Target, an NADPH-dependent FMN reductase-like domain-containing protein: MTKIAVLVGSLSRDSINKKLANNLESLMPEHVEIIYGRMDLPLFNYELESEFPQEARELKDVIEAADGVLLVSPEYNRTTTAVMKNAIDWASRPWGDNSFKGKPAGIVGASSGPLGTSQAQGHLRSVMVYLEAKLLGQPEVYLNGTTALDESGVVVEGSREFLQRYVDAFIAHVEAYK

Starting minibinder, 68 residues: DKDEELERELRRLRRLLPGFDVEEARRVYRKAKKKARRKSPGDDEAAYEKARIAVRRLFNRAFLERDR

Folding the sequences together gives this model.
């Protein structure tokens, strides 16, 4: 049994990255359980740490209980979203209680164009290294949702093989640390 | 009893998402449990775990698509 916390950096119901997350879940081995982190959190403010929001505590619990964490990031203004960064900020707090430390991790993303959230992912890699996550280095997933997803949001066959290779590598990476 | 464990889990999931379709979750559970028993007869723990994951996957779809 392998448990993966998945953090999708969008609150939009029609998010292309929620569609990507659904596709990745369908490609997971039968022994893998996905738990989505709640991302609709109050804006991080260190003064709130003394009355830690329940939803932020719940997010930390999901990450800490998981064997690995997968960040599924949109790209706004050439970087990750406020939603994603805010969740990371909460999960890294309080000081000394960083939920990402030592956690096997992966980063993927889909955009409406050929960049595939590549700039956001580069910035997120820097953040995750600082937080001492154990990042998977290869393969990388920079998905163009306009060509890789059909009208129902299901990944097309050509991209499915690539996503399956990613899932297999990510799960192997996570399980190597168990 | 594993069926009691499932019912406790369904109540918890319904609290997280009040609109979650518990009846469909029970159908998904029973179908997945039957399939798992065929593959590993006599291993009730494995059958429960695979069926619970199937219910989790159903919940996950609803959770991602919740109106917010």
């Amino acid at each position: 049994m392998t448990k993966i916390a998945v953090l999708v950096g969008s609150l939009s119901r029609d998010s292309i990255n929620k569609k990507l997350a659904n596709n990745l879940e369908s490609l997971m081995p039968e022994h893998v359980e996905i738990i989505y982190g709640r991302m609709d959190l109050p804006l991080f403010n260190y003064e709130l740490e003394s009355e830690f929001p329940q939803e932020a505590r719940e997010l930390k619990d999901v990450i800490e209980a998981a064997d690995g964490v997968l960040l599924v990031s949109p790209e706004y203004n050439r970087t990750t979203t406020a939603v994603m960064k805010n969740a990371i900020d909460w999960a890294s707090r309080p000081w000394g209680d960083n939920s990402f430390k030592g956690k096997p991790a992966g980063i993927v993303g889909a955009s409406s164009g050929p960049l595939g959230t590549s700039q956001a992912q580069g910035h997120l890699r820097s953040v995750m290294v600082y937080l001492e996550a154990k990042l998977l280095g290869q393969p990388e997933v920079y998905l163009n949702g306009t060509t890789a997803l059909d009208e129902s949001g299901v990944v097309v066959e050509g991209s499915r093989e690539f996503l399956q290779r990613y899932v297999d590598a990510f799960i192997a990476h996570v399980e190597a640390y168990k | 009893d594993k069926d009691e464990e499932l019912e406790r889990e369904l109540r918890r999931l319904r609290r997280l998402l009040p609109g979650f379709d518990v009846e469909e979750a029970r159908r998904v559970y029973r179908k997945a449990k039957k399939k798992a028993r065929r593959k590993s007869p006599g291993d009730d723990e494995a059958a429960y775990e695979k069926a619970r994951i199937a219910v989790r996957r159903l919940f996950n779809r609803a959770f991602l698509e919740r109106d917010r």

The binder lays its third helix across the target's Glu33–Tyr36 strand and the neighbouring helix bearing Lys18, Asn22 and Glu25. Its tail reaches charged target loops containing Arg13, Arg38 and Asp40. All structures and binding outcomes here are computed, and none has been checked by experiment. Each round edits the template, the best design so far.

Round 1 makes F63Y and E65A. Binder Phe63 rests on target Tyr36 and Arg38, while Glu65 grazes target Arg13 and Asn22. If we introduce both edits, we see tighter predicted binding, so both enter the template. Tyr63 keeps the Tyr36 contact and Ala65 only brushes Arg13, which leaves the gain unexplained.

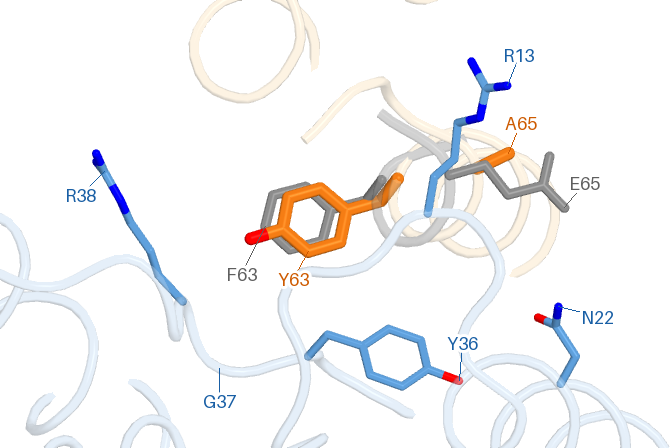
F63Y and E65A, with old side chains gray, new ones orange, and target Arg13, Asn22, Tyr36 and Arg38 blue. Only one of the repeated predictions is pictured each time, with dashes for its possible hydrogen bonds; some don't hold up in repeat predictions, and the text doesn't count them.

Round 2 makes L64Y and R68I. Binder Leu64 nestles against target Lys18 and Tyr36, and Arg68 skims target Leu11. With these edits, predicted association deteriorates sharply. No reliable bound arrangement emerges. Tyrosine may be too bulky for the leucine's space, although either edit could be responsible.

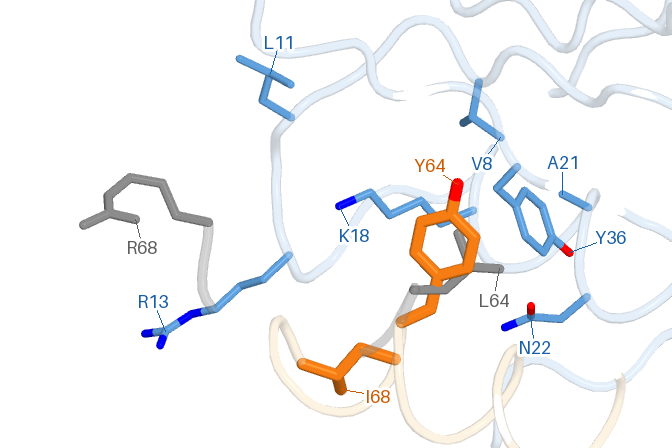
L64Y and R68I near target Leu11, Lys18 and Tyr36.

Round 3 makes E49D, shortening a binder side chain that just reaches target Met1. One would expect this variant to bind more weakly than the template. Asp49 actually makes fuller contact with Met1, so the cost may lie in aspartate's poorer ability to support a helix.

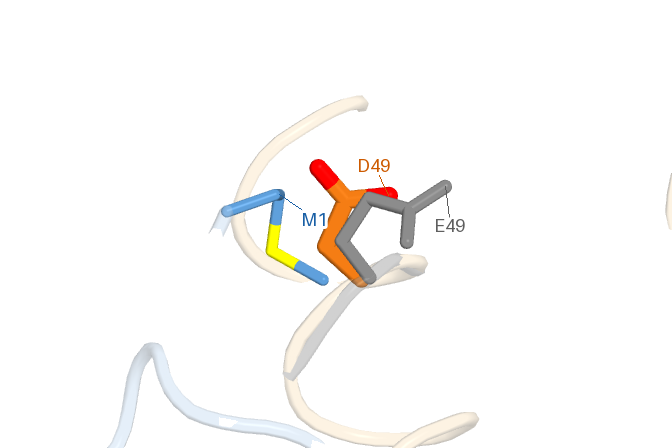
E49D beside target Met1.

Round 4 makes R56K and L64I. Binder Arg56 lies along target Glu33 and Ile35, forming a salt bridge with the former; Leu64 meets target Lys18 and Tyr36. If we introduce the pair, the model shows looser binding. Lys56 keeps the bridge and bonds to the target's Ile34 backbone but leaves Ile35. Ile64 retains both partners, while binder Tyr63 loses Tyr36. Even conservative edits can apparently disturb packing.

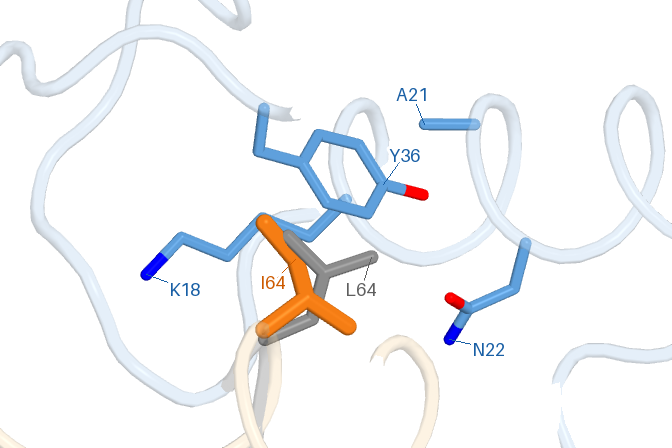
L64I among target Lys18, Ala21, Asn22 and Tyr36.

Round 5 makes R57K and R66L. Binder Arg57 leans on target Glu25 and hydrogen-bonds to the backbone of Met28 and Pro29; Arg66 sits near the like charge of target Lys18. With these edits, modelled association weakens. Lys57 finds no lasting partner, Leu66 meets target Asn22, and the binder shifts, losing its salt bridge from Asp67 to target Arg13. Lysine may be unable to reproduce arginine's spread of hydrogen bonds.

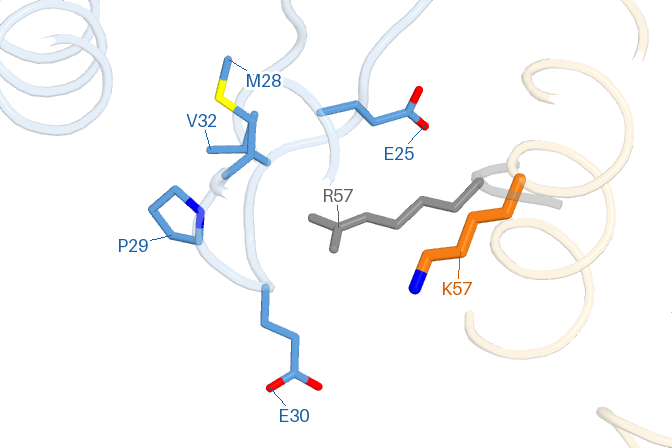
R57K near target Glu25, Met28 and Pro29.

Round 6 makes N60G. Binder Asn60 hydrogen-bonds to target Glu25 and the Ile34 backbone while resting on Tyr36. One would expect this variant to bind far more weakly than the template. The model cannot place it with confidence, probably because glycine removes those side-chain bonds and loosens the helix.

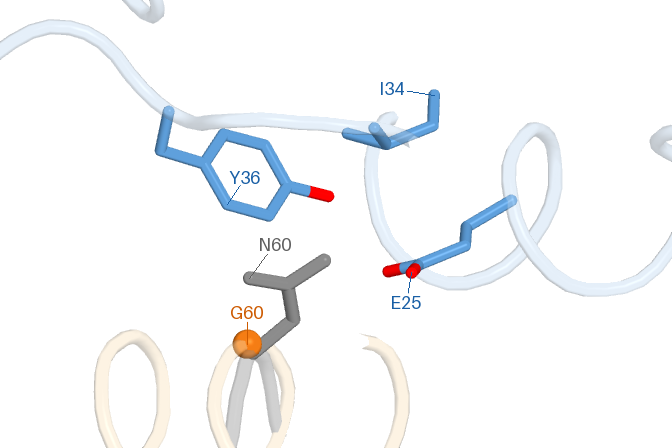
N60G laid onto the template's pose, with target Glu25, Ile34 and Tyr36.

Round 7 makes R66S, replacing the binder arginine near target Lys18. If we introduce it, we see tighter predicted binding, and it joins the template. Ser66 forms a backbone hydrogen bond with Lys18. Binder Tyr63 bonds to the target's Gly37 backbone and Leu64 gains target Ala21 and Asn22, though some contacts earlier in the helix lapse. A small, neutral residue likely relieves repulsion and lets the tail settle.

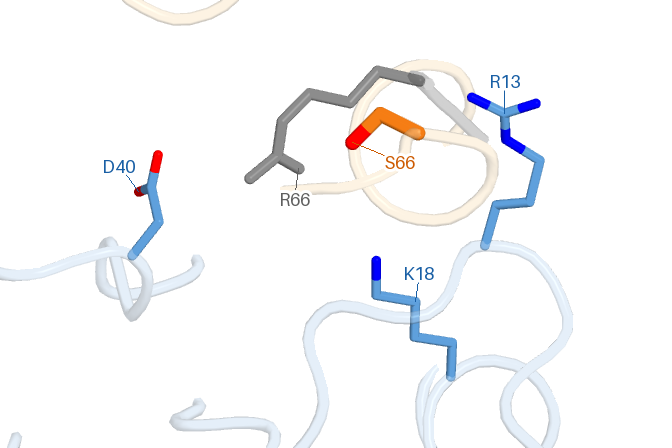
R66S with target Arg13, Lys18 and Asp40.

Round 8 makes R61G and R68H. Binder Arg61 hardly reaches target Asn22. Arg68 now makes a backbone hydrogen bond to target Lys18 and a salt bridge with Asp40, despite target Arg38 nearby. With these edits, predicted association falls steeply, and no dependable pose remains. Glycine may destabilize the helix, and mostly neutral histidine is a poor substitute in a salt bridge.

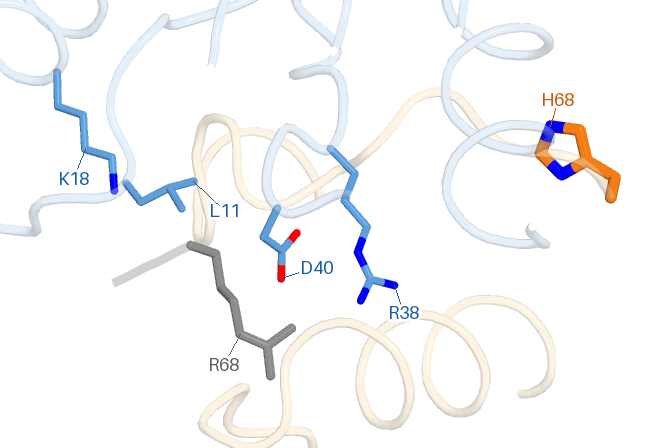
R68H laid onto the template's pose, with target Lys18, Arg38 and Asp40.

Round 9 makes L64Q and R68Y. Binder Leu64 sits among target Lys18, Ala21, Asn22 and Tyr36, while Arg68 pairs with target Asp40. One would expect much weaker binding than the template's. Gln64 hydrogen-bonds to Asn22 and the Lys18 backbone but packs less widely, and Tyr68 touches Asp40 without a complementary charge. The new bonds apparently cannot repay these losses.

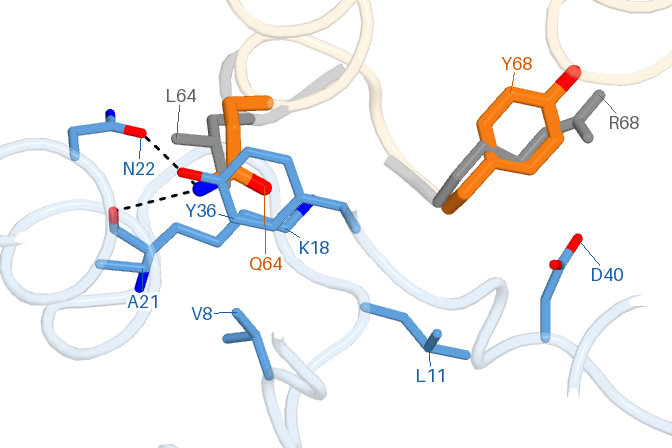
L64Q and R68Y with target Lys18, Asn22, Tyr36 and Asp40.

Round 10 makes L16F and K39R. Leu16, on the binder's first helix, brushes target Arg38 and Glu58; Lys39, on its second, has no regular target partner. If we introduce both, computed binding tightens, and both are carried forward. Phe16 lies against target Gly37 and Arg38. Its neighbour Arg15 gains a backbone hydrogen bond to Arg38, contact with target Gln54 and a salt bridge with Glu58, while binder Tyr63 gives up Gly37 and Leu64 gives up target Ala21. Binder Arg39 stays unengaged, so the larger ring is the likelier cause, though it is not tested alone.

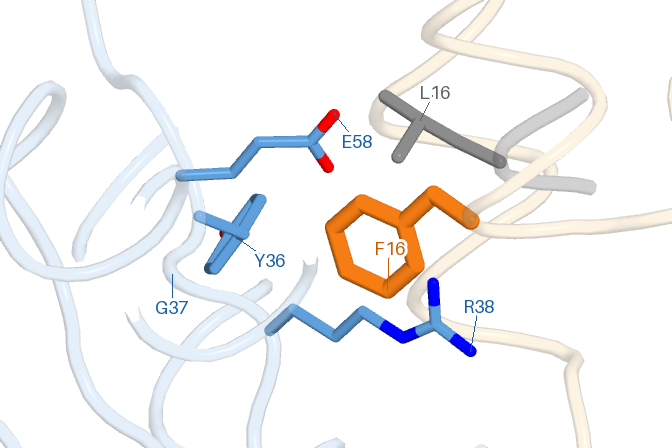
L16F beside target Gly37, Arg38 and Glu58.

Round 11 makes L64F and A65F. Binder Leu64 touches target Lys18, Asn22 and Tyr36, and the Ala65 backbone bonds to target Arg13. With these edits, modelled association deteriorates greatly. Phe64 loses Asn22, Phe65 holds no persistent contact, and the binder shifts, breaking its Arg15 contacts. The adjacent rings may crowd this end of the helix.

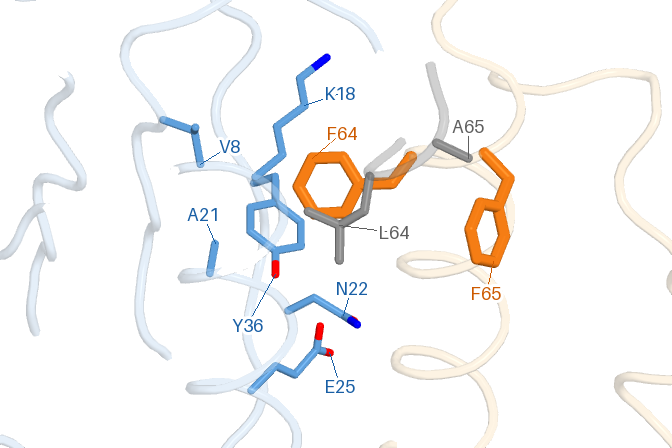
L64F and A65F near target Lys18, Asn22 and Tyr36.

Round 12 makes Y63H and D67G. Binder Tyr63 rests on target Tyr36, and Asp67 pairs with target Arg13. One would expect this variant to bind far more weakly than the template. His63 keeps Tyr36, but Gly67 only skims the target and binder Arg15 disengages. Losing the salt bridge and making the tail more flexible plausibly contribute.

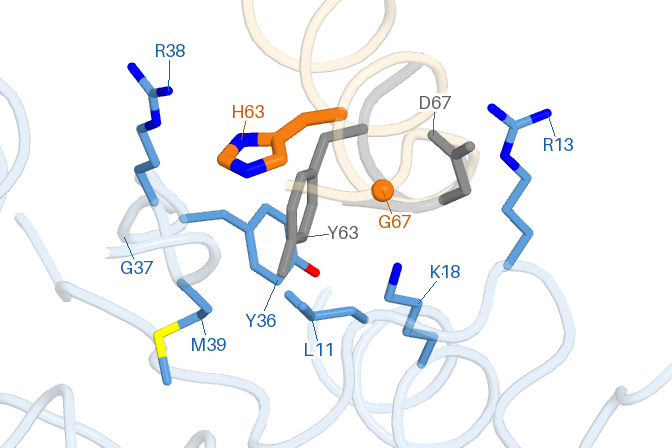
Y63H and D67G with target Arg13, Tyr36 and Arg38.

Round 13 makes N60H, replacing the binder asparagine that links target Glu25, Ile34 and Tyr36. If we introduce it, we see much looser predicted binding, with no convincing placement on the target. Since glycine also fares badly, the site seems to need both asparagine's size and its hydrogen-bonding geometry.

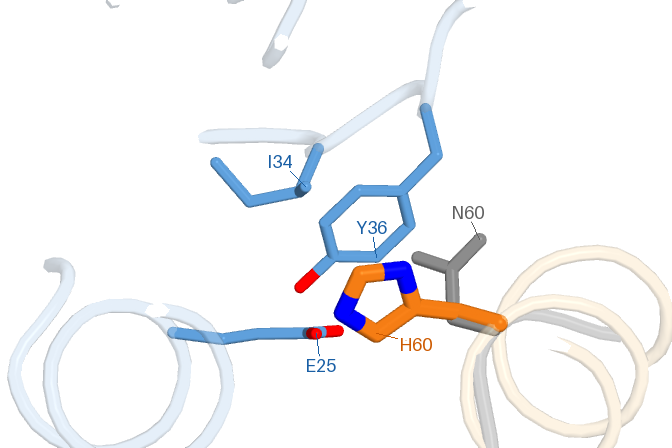
N60H laid onto the template's pose, with target Glu25, Ile34 and Tyr36.

Round 14 makes R12K and I53M. Binder Arg12 grazes target Glu58, and Ile53 rests on target Met1. With these edits, predicted association seems to hold, and the template stays unchanged. Lys12 has no stable partner, while Met53 reaches both Met1 and target Glu33. These peripheral positions appear to tolerate similar side chains.

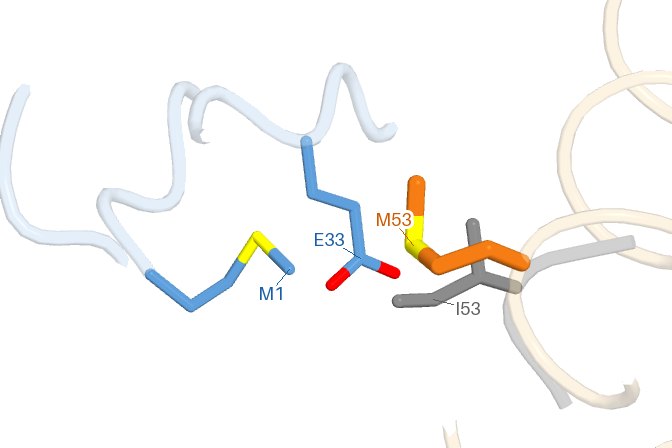
I53M beside target Met1 and Glu33.

Round 15 makes L64F alone, where the binder's leucine meets target Lys18, Asn22 and Tyr36. One would expect weaker binding than the template's. Phe64 keeps Lys18 and Asn22 but loses Tyr36, suggesting that a flat ring fits less well. The milder loss than in round 11 implies that A65F adds to the cost there.

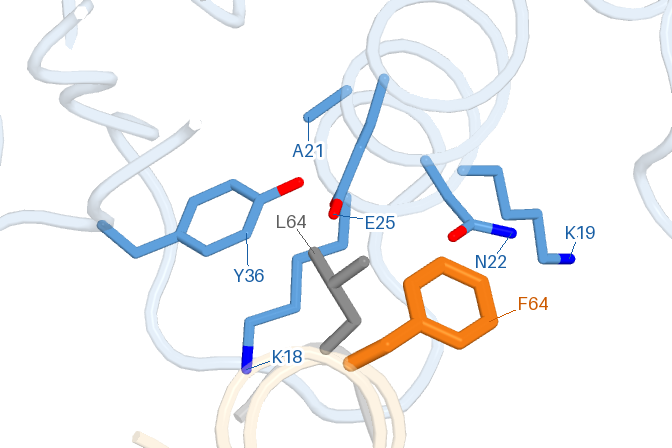
L64F among target Lys18, Asn22 and Tyr36.

The best design comes from round 10 and carries L16F, K39R, F63Y, E65A and R66S. It is predicted to bind far better than the start, with a confidently modelled interface.

Its sequence: DKDEELERELRRLRRFLPGFDVEEARRVYRKAKKKARRRSPGDDEAAYEKARIAVRRLFNRAYLASDR

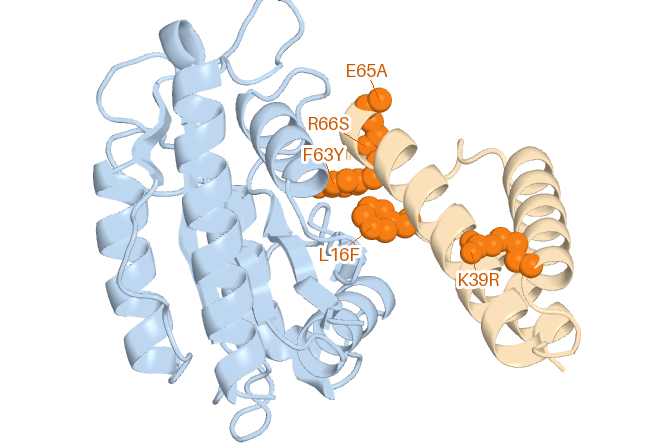
The final complex, with the target pale blue, the binder pale orange and side chains that differ from the start as orange spheres.

For this target, the predictions favor a binder helix with asparagine at 60, bonding to target Glu25 and the Ile34 backbone, and leucine at 64, fitted among target Lys18, Asn22 and Tyr36. They also favor small, neutral serine at binder position 66 and glutamate over aspartate at 49.

Paired edits give less certain support to binder Arg56 against target Glu33, Arg57 beside it, Tyr63 against target Tyr36, and a tail whose Asp67 and Arg68 complement target Arg13 and Asp40. A ring at binder position 16 appears to widen the interface, bringing Arg15 to target Glu58. The predictions discourage glycine in the binding helix or tail, aromatic or polar replacements at 64, and a positive side chain at 66 close to target Lys18.